Client: My target is the Arc-like DNA binding domain-containing protein from Pseudomonas linyingensis.

Its sequence is: MCYRIYAMSKIDLQVNFRMPADLKARLEAVAKENHRSLTAEIVARLEESLIPRTMDAIEAARPAELERELTDLSVQSYHLTYELSIIQKQIVQAETDEERFRLIRQADELSARIAEVEVLRMKKMQQVAMLKRNAAQP

My starting minibinder, 79 residues long, is: MSSSSEDKRLLRRLSRNLRRLLRAIIGYAVESLDAADDDDDDDDDDDVDEFFPELIYMAIRILLFIWNYLLVFLYLTKR

The predicted pose of the binder on its target:
């Protein structure tokens, strides 16, 4: 049993091969569902299998993306921590109660932002550690 | 200035944020120790050098949060 497969390029080449009857029937059912010929279904699936899959490429890049996100959170945490230390010096140096309590409210806001960033950062550190452990297992 | 209720609310927020920070750090530390106990006895001390600066910054943030609470407490009681 030979099937002819056409490429979508300007040059069409004929390929003849055999396949099991149950596989042919399954591909025919899927092709009907997708509103295309058996040949078009086979070519589409073969093209899909030969392309580095977009989802597979995304999944392979995911540990690196998580590491980049972790670095961004760490930088943000360092900057916010420095800002808090500066605000605290200004609280001590403030000469009016109005200025001092304005700075205290800023310090409160900064501390809330730091806590939020650190919670996210710790969760991502756990995610990265889990991915590295899973990658080490066959 | 009727700030007593607002002052107590501010101190509660600062305490809450400190507890959030500590819970996150402790949770991460516990998860890291559990993972180390499951592994073999590979004695790789080179990673400690990269971990030490992170511990310092965690300690600095905890100290800044404690200082933040104390500053607020001291200046609220001085009013």
């Amino acid at each position: 049993m030979c099937y002819r497969i056409y490429a979508m390029s300007k040059i069409d080449l004929q390929v003849n091969f055999r396949m099991p009857a149950d596989l042919k029937a399954r591909l025919e059912a899927v092709a009907k569902e997708n509103h295309r010929s058996l040949t078009a279904e086979i070519v589409a699936r073969l093209e899909e299998s030969l392309i580095p899959r977009t989802m597979d490429a995304i999944e392979a890049a995911r540990p690196a993306e998580l590491e980049r996100e972790l670095t961004d959170l760490s930088v943000q945490s360092y900057h916010l921590t420095y800002e808090l230390s500066i605000i605290q010096k200004q609280i001590v140096q403030a000469e009016t109660d109005e200025e001092r309590f304005r700075l205290i409210r800023q310090a409160d806001e900064l501390s809330a932002r730091i806590a939020e960033v650190e919670v996210l950062r710790m969760k991502k550190m756990q995610q990265v550690a889990m991915l590295k452990r899973n990658a080490a297992q066959p | 200035m009727s700030s007593s209720s607002e002052d107590k609310r501010l101190l509660r927020r600062l305490s809450r944020n400190l507890r959030r920070l500590l819970r996150a750090i402790i949770g991460y530390a516990v998860e890291s120790l559990d993972a180390a106990d499951d592994d073999d006895d590979d004695d790789d001390d080179d990673d400690v050098d990269e971990f030490f600066p992170e511990l310092i910054y965690m300690a600095i943030r905890i100290l800044l949060f404690i200082w933040n609470y104390l500053l607020v407490f001291l200046y609220l009681t001085k009013r």

Where does it sit?

Consultant: Its two helices lie along a helical surface running roughly from target S77 to Q126, where hydrophobic side chains mix with polar and charged ones. All structures and binding outcomes here come from computational prediction, not from experiment.

Client: The first trial is L10I, in binder helix 1, where the leucine rests against target D108. Would ordering it give me a better binder than I have now?

Consultant: Yes, a better binder is predicted. I10 keeps target D108 and adds I104, while binder E54 picks up target M125. Branching closer to the backbone may fit this spot better. This becomes the baseline, the best design so far, on which the next trial builds.

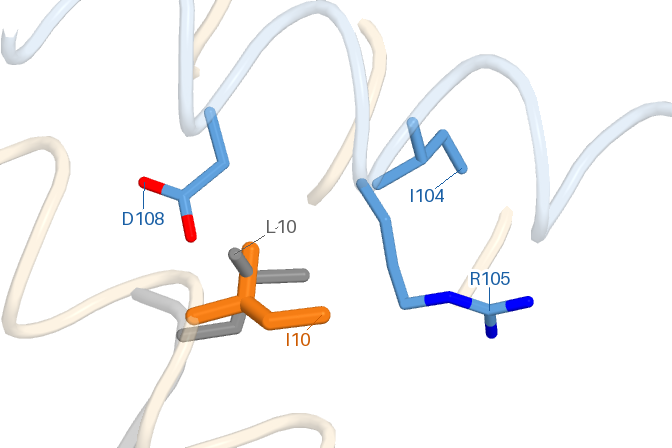
L10I near target I104, R105 and D108, with the old side chain gray, the new one orange and target residues blue. Each close-up shows one of several predicted models, with close polar atoms joined by dashes; the text follows the consensus of the predictions, so the two can differ.

Client: S3 has no steady partner, A24 touches target V119 and M122, and E54, in helix 2, pairs with target R121 and touches M125. Do S3R, A24L and E54Q together leave binding unchanged?

Consultant: No, predicted binding goes up. R3 reaches target F101, L24 adds target E118, and Q54 trades the salt bridge for a hydrogen bond to target R121. Other contacts shift, with I10 leaving target I104. Fuller packing may explain the gain, but no substitution can be credited alone. All three join the baseline.

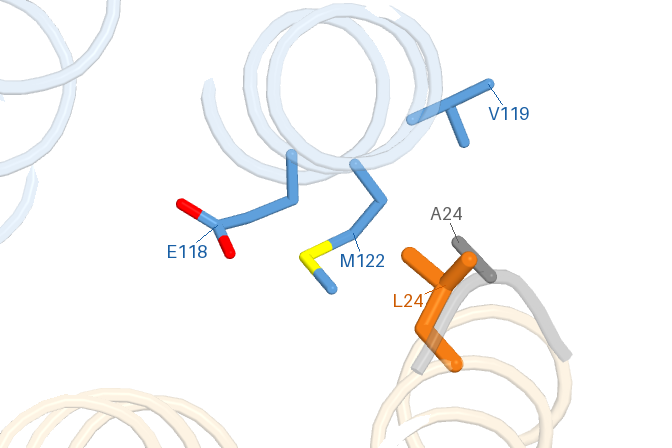
A24L with target E118, V119 and M122.

Client: E6 lies against target F101 and R105. In helix 2, L64 touches target S85, and its backbone hydrogen-bonds to target Q88. Is binding lost with E6R plus L64F?

Consultant: Yes, predicted binding declines sharply, and the binder cannot be placed reliably, so there are no new contacts to read. Arginine might repel target R105, or the ring might crowd its neighbours. Neither is kept.

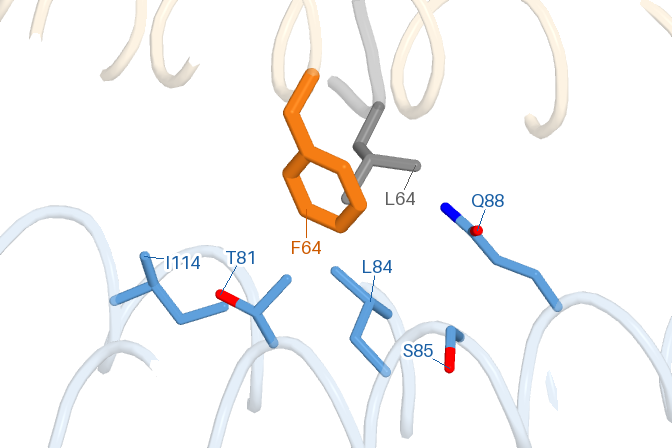
L64F with target T81, L84, S85, Q88 and I114.

Client: D7, in helix 1, only grazes target F101, and Y57, in helix 2, leans on target Y78. If we make D7L and Y57W, do we lose affinity?

Consultant: No, we are predicted to gain it. L7 settles against target F101, and W57 keeps target Y78. Binder R3 also gains salt bridges to target D97 and E98, and L64 reaches target L84. Leucine plausibly suits an aromatic neighbour better than aspartate does, and tryptophan offers a broader ring, though their effects cannot be separated. Both enter the baseline.

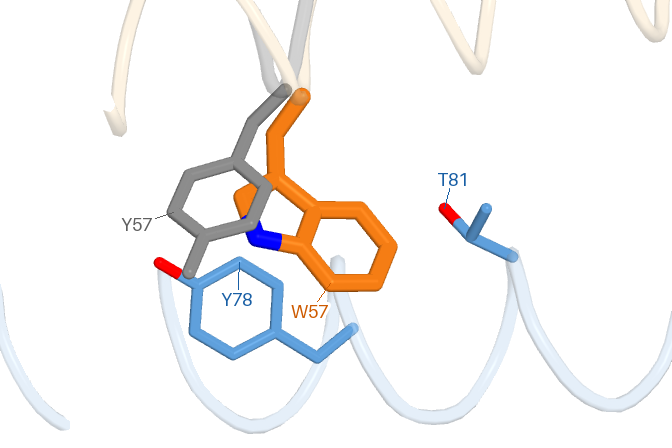
Y57W with target Y78 and T81.

Client: A35, late in helix 1, makes no lasting contact with the target. In which direction does A35E push binding?

Consultant: Nowhere; predicted binding stays about where it is. The glutamate just brushes target R133, probably too peripheral for a useful charge pair. The baseline keeps alanine.

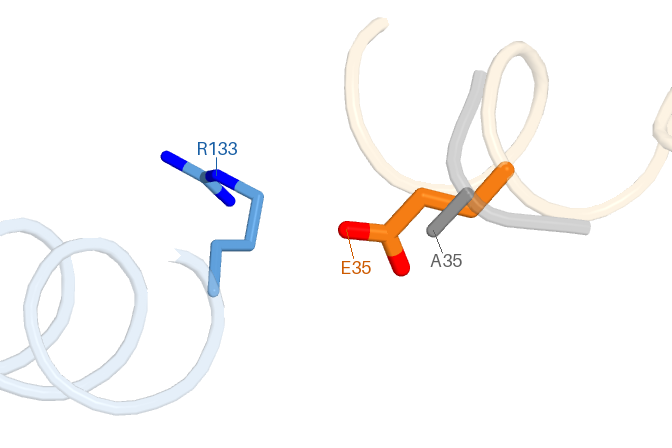
A35E with target R133.

Client: F65, in helix 2, sits against target L84, S111 and I114. Would ordering F65V give me a better binder?

Consultant: No, a roughly equivalent one is expected. Valine only skims target S111, but contacts appear elsewhere: binder E6 with target F101, R61 with target I114, and a hydrogen bond from N68 to the backbone of target A107. These may offset the missing ring. F65 stays.

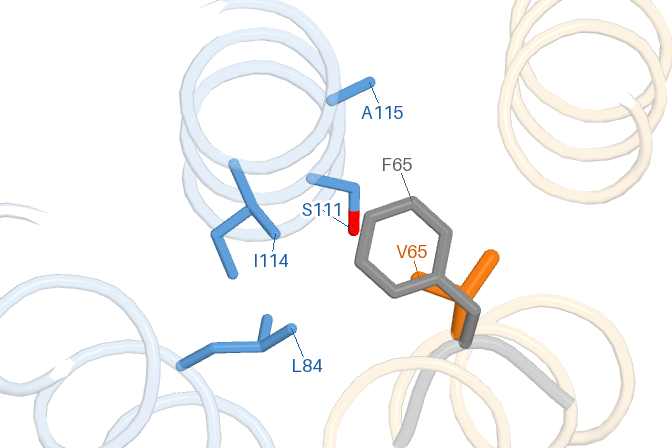
F65V with target L84, S111, I114 and A115.

Client: R13, in helix 1, forms salt bridges with target D108 and E109 and touches A112. L24 contacts target E118, V119 and M122, and F65 contacts target L84, S111 and I114. Do R13H, L24F and F65E leave binding unchanged?

Consultant: No, computed binding goes far down. H13 hydrogen-bonds to target D108 but has neither salt bridge, F24 retains only target M122, and E65 hydrogen-bonds to target S111 in place of the ring's packing. Lost charge pairing and an acid in a partly hydrophobic spot could both contribute. None is carried forward.

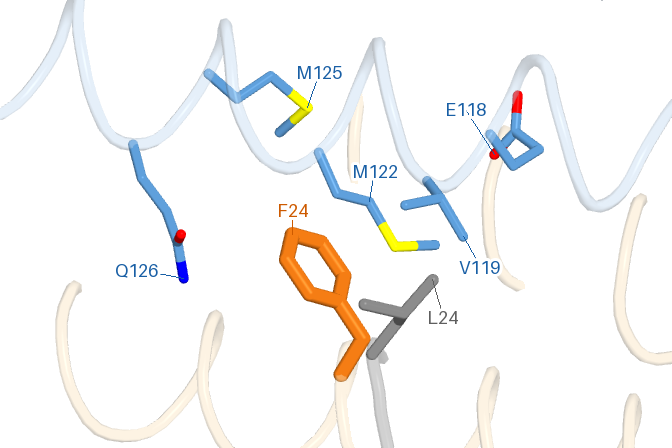
L24F with target E118, V119, M122, M125 and Q126.

Client: Along helix 1, R3 pairs with target D97 and E98 and touches F101, R13 pairs with target D108 and E109, and L21 rests on target E118. Is binding lost with R3M, R13N and L21K?

Consultant: Yes, it declines steeply in the prediction, leaving no trustworthy arrangement of the complex. Removing two arginines that face acids is a plausible cause, although lysine could also disturb the packing at position 21. The baseline stands.

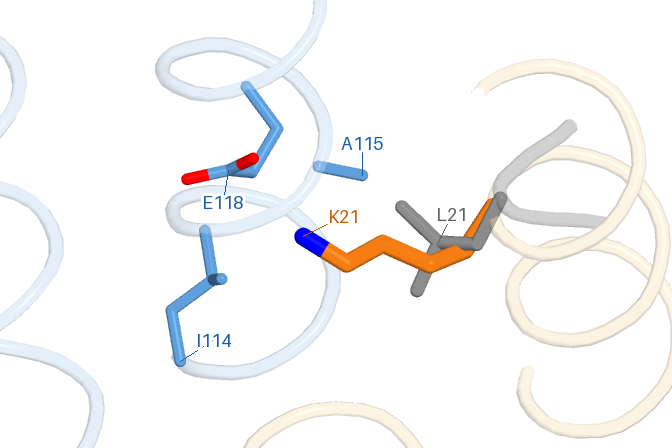
L21K with target I114, A115 and E118.

Client: R13 has those same acidic partners, N17 touches target A115, and L71, in helix 2, lies against target Q88 and I91. If we make R13S, N17A and L71E, do we lose affinity?

Consultant: Yes, predicted affinity falls a long way, and the binder's position becomes uncertain. Serine cannot supply arginine's charge, and glutamate probably suits target I91 poorly, but the blame cannot be divided. All three are dropped.

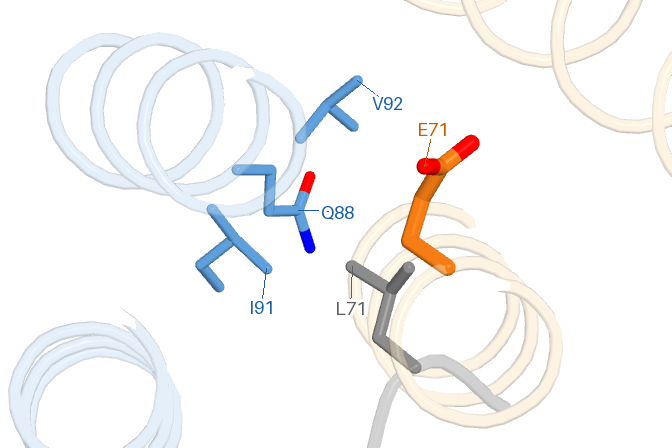
L71E with target Q88, I91 and V92.

Client: R3 meets target D97, E98 and F101, and L71 meets target Q88 and I91. In which direction do R3K and L71M push binding?

Consultant: Neither way; modelled binding essentially stays put. K3 keeps target D97 and F101 but gives up E98, while M71 retains both of leucine's partners. Preserving positive charge at one position and hydrophobicity at the other seems sufficient. The baseline does not change.

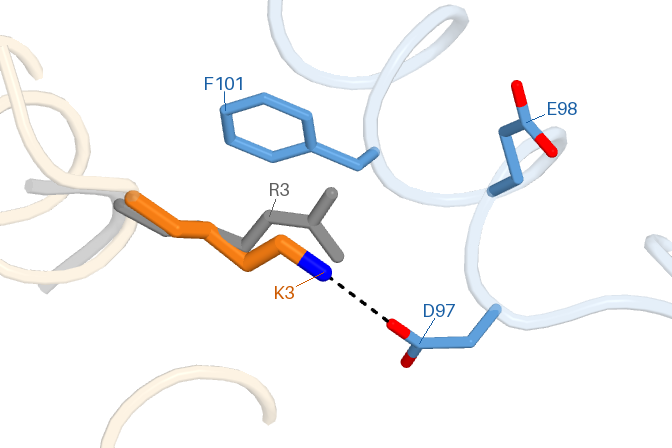
R3K with target D97, E98 and F101.

Client: E6 forms a salt bridge with target R105, and I10 touches target D108. R61, in helix 2, hydrogen-bonds to target S77 and T81 and pairs with E118, close to the target's positive R121. Would ordering E6W, I10N and R61Y give me a better binder?

Consultant: No, a much worse one is predicted, with no dependable placement. The set removes two charged partners and a hydrophobic side chain, any of which might matter. None is adopted.

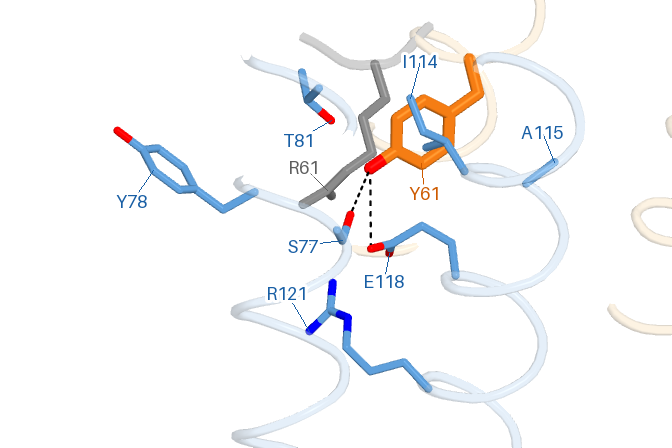
R61Y with target S77, Y78, T81, I114, A115, E118 and R121.

Client: Y75, late in helix 2, nestles among target D97, R100, F101 and I104, hydrogen-bonding to that aspartate. Does Y75F leave binding unchanged?

Consultant: Yes, about unchanged in the prediction. Phenylalanine keeps the packing without the hydrogen bond. Binder R3 loses its salt bridges, while E6 and L7 gain target F101 and I104 respectively. The ring probably matters more than the hydroxyl. Y75 remains in the baseline.

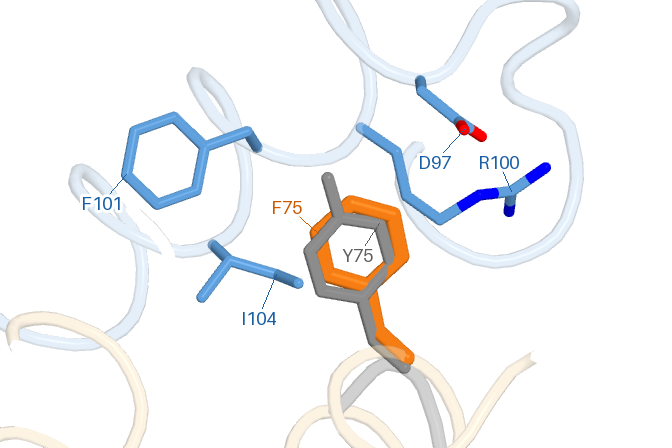
Y75F with target D97, R100, F101 and I104.

Client: N17, midway along helix 1, rests on target A115. Is binding lost with N17S?

Consultant: No, it is predicted to be preserved. Serine hardly reaches target A115, and binder R20 loses its salt bridge to target E116, suggesting that neither contact is essential. We keep N17.

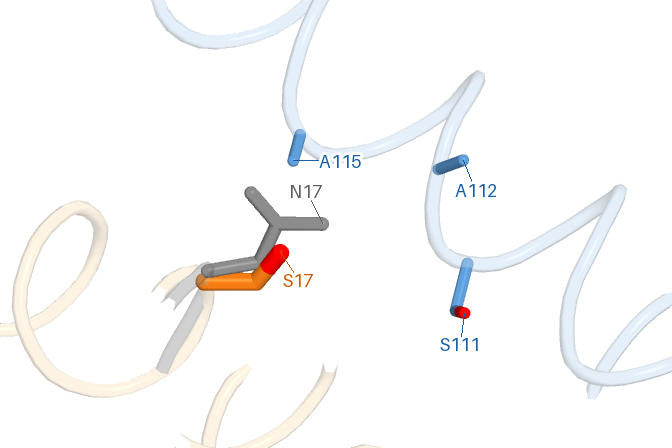
N17S with target S111, A112 and A115.

Client: L64 touches target L84 and S85, with its backbone bonded to target Q88. If we make L64I, do we lose affinity?

Consultant: No, computed affinity is kept. I64 holds target L84 and Q88 but releases S85. Binder R61 loses its salt bridge to target E118 and F65 leaves target L84, while W57 gains target S74, R121 and a hydrogen bond to E118. These shifts may cancel out. The baseline keeps leucine.

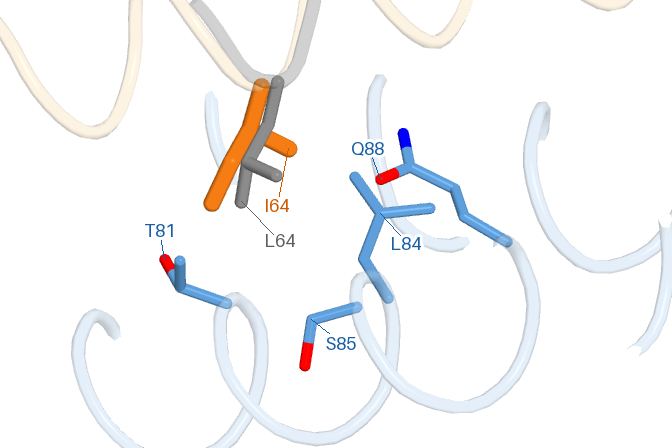
L64I with target T81, L84, S85 and Q88.

Client: R20 pairs with target E116, R61 engages target S77, T81 and E118, and V72, in helix 2, grazes target I104. In which direction do R20E, R61Y and V72L push binding?

Consultant: Steeply downward, by prediction. E20 merely brushes target V119, Y61 touches target E118 without arginine's polar bonds, and L72 still only grazes target I104. Binder L24 and L64 also lose packing. Reversing a charge near target E116 and dismantling the network at position 61 are likely causes, though neither is isolated. The set is discarded.

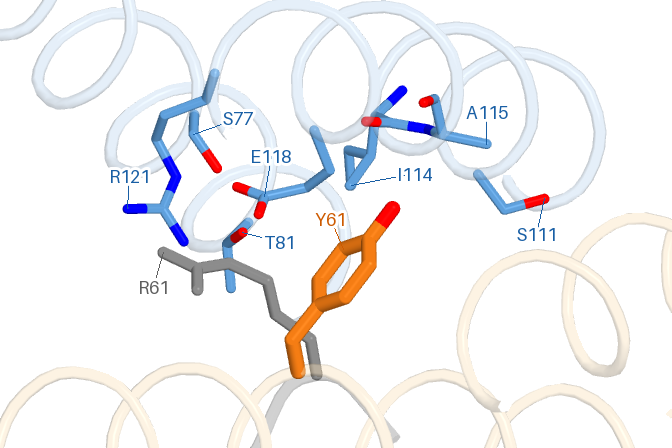
R61Y with target S77, T81, S111, I114, A115, E118 and R121.

Client: R61 has that same network, and R79, in the binder's terminal loop, pairs with target D97. Would ordering R61K with R79Q give me a better binder?

Consultant: No, the prediction is for a comparable one. K61 keeps the hydrogen bond to target S77 and the salt bridge to E118, though it loses T81. Q79 scarcely meets target D97. Lysine apparently covers arginine's main role, and the terminal salt bridge looks dispensable. Neither substitution is carried forward.

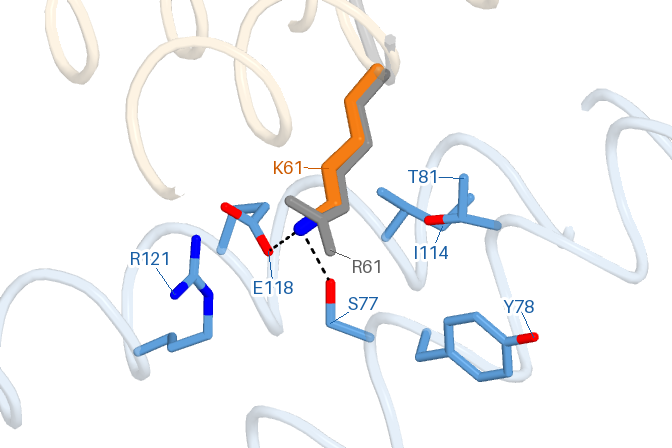
R61K with target S77, Y78, T81, I114, E118 and R121.

Client: Which design comes out best overall?

Consultant: The one carrying S3R, D7L, L10I, A24L, E54Q and Y57W. It is predicted to bind far better than the start, with a confidently modelled interface.

Its sequence is: MSRSSELKRILRRLSRNLRRLLRLIIGYAVESLDAADDDDDDDDDDDVDEFFPQLIWMAIRILLFIWNYLLVFLYLTKR

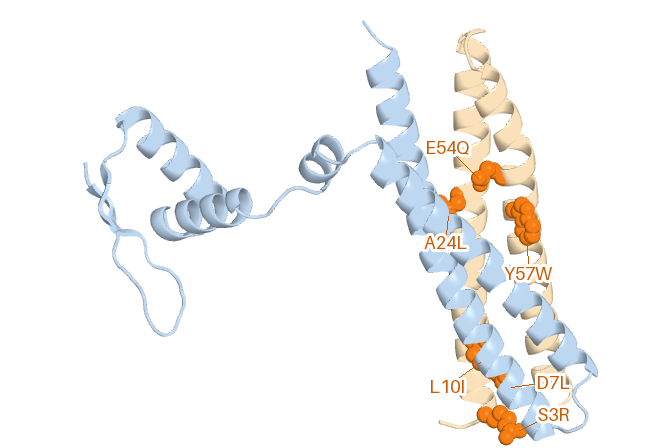
The whole final complex, with the target pale blue, the binder pale orange and side chains that differ from the start as orange spheres.

Client: So what does this target want from a binder?

Consultant: The predictions favor hydrophobic packing along both binder helices. On helix 1, that means L7 against target F101, I10 against target D108, and L24 against target V119 and M122. On helix 2, it means an aromatic at 57 beside target Y78, leucine or methionine at 71 beside target I91, and tyrosine or phenylalanine at 75. Among the gains, only L10I is isolated; the rest, including neutral Q54 beside target R121, come in groups.

They also favor positive side chains facing the target's acids: arginine or lysine at 3 for target D97, arginine at 13 for target D108 and E109, and arginine or lysine at 61 for target E118. There is room for serine at binder position 17, glutamate at 35, isoleucine at 64, valine at 65 or glutamine at 79.

They disfavor combinations that strip the charge from binder position 13 or 61, put charges at hydrophobic positions 21, 65 or 71, or pair E6R with L64F. Each of those warnings rests on grouped substitutions, so the safest reading is to preserve the charge pairs and the hydrophobic packing together.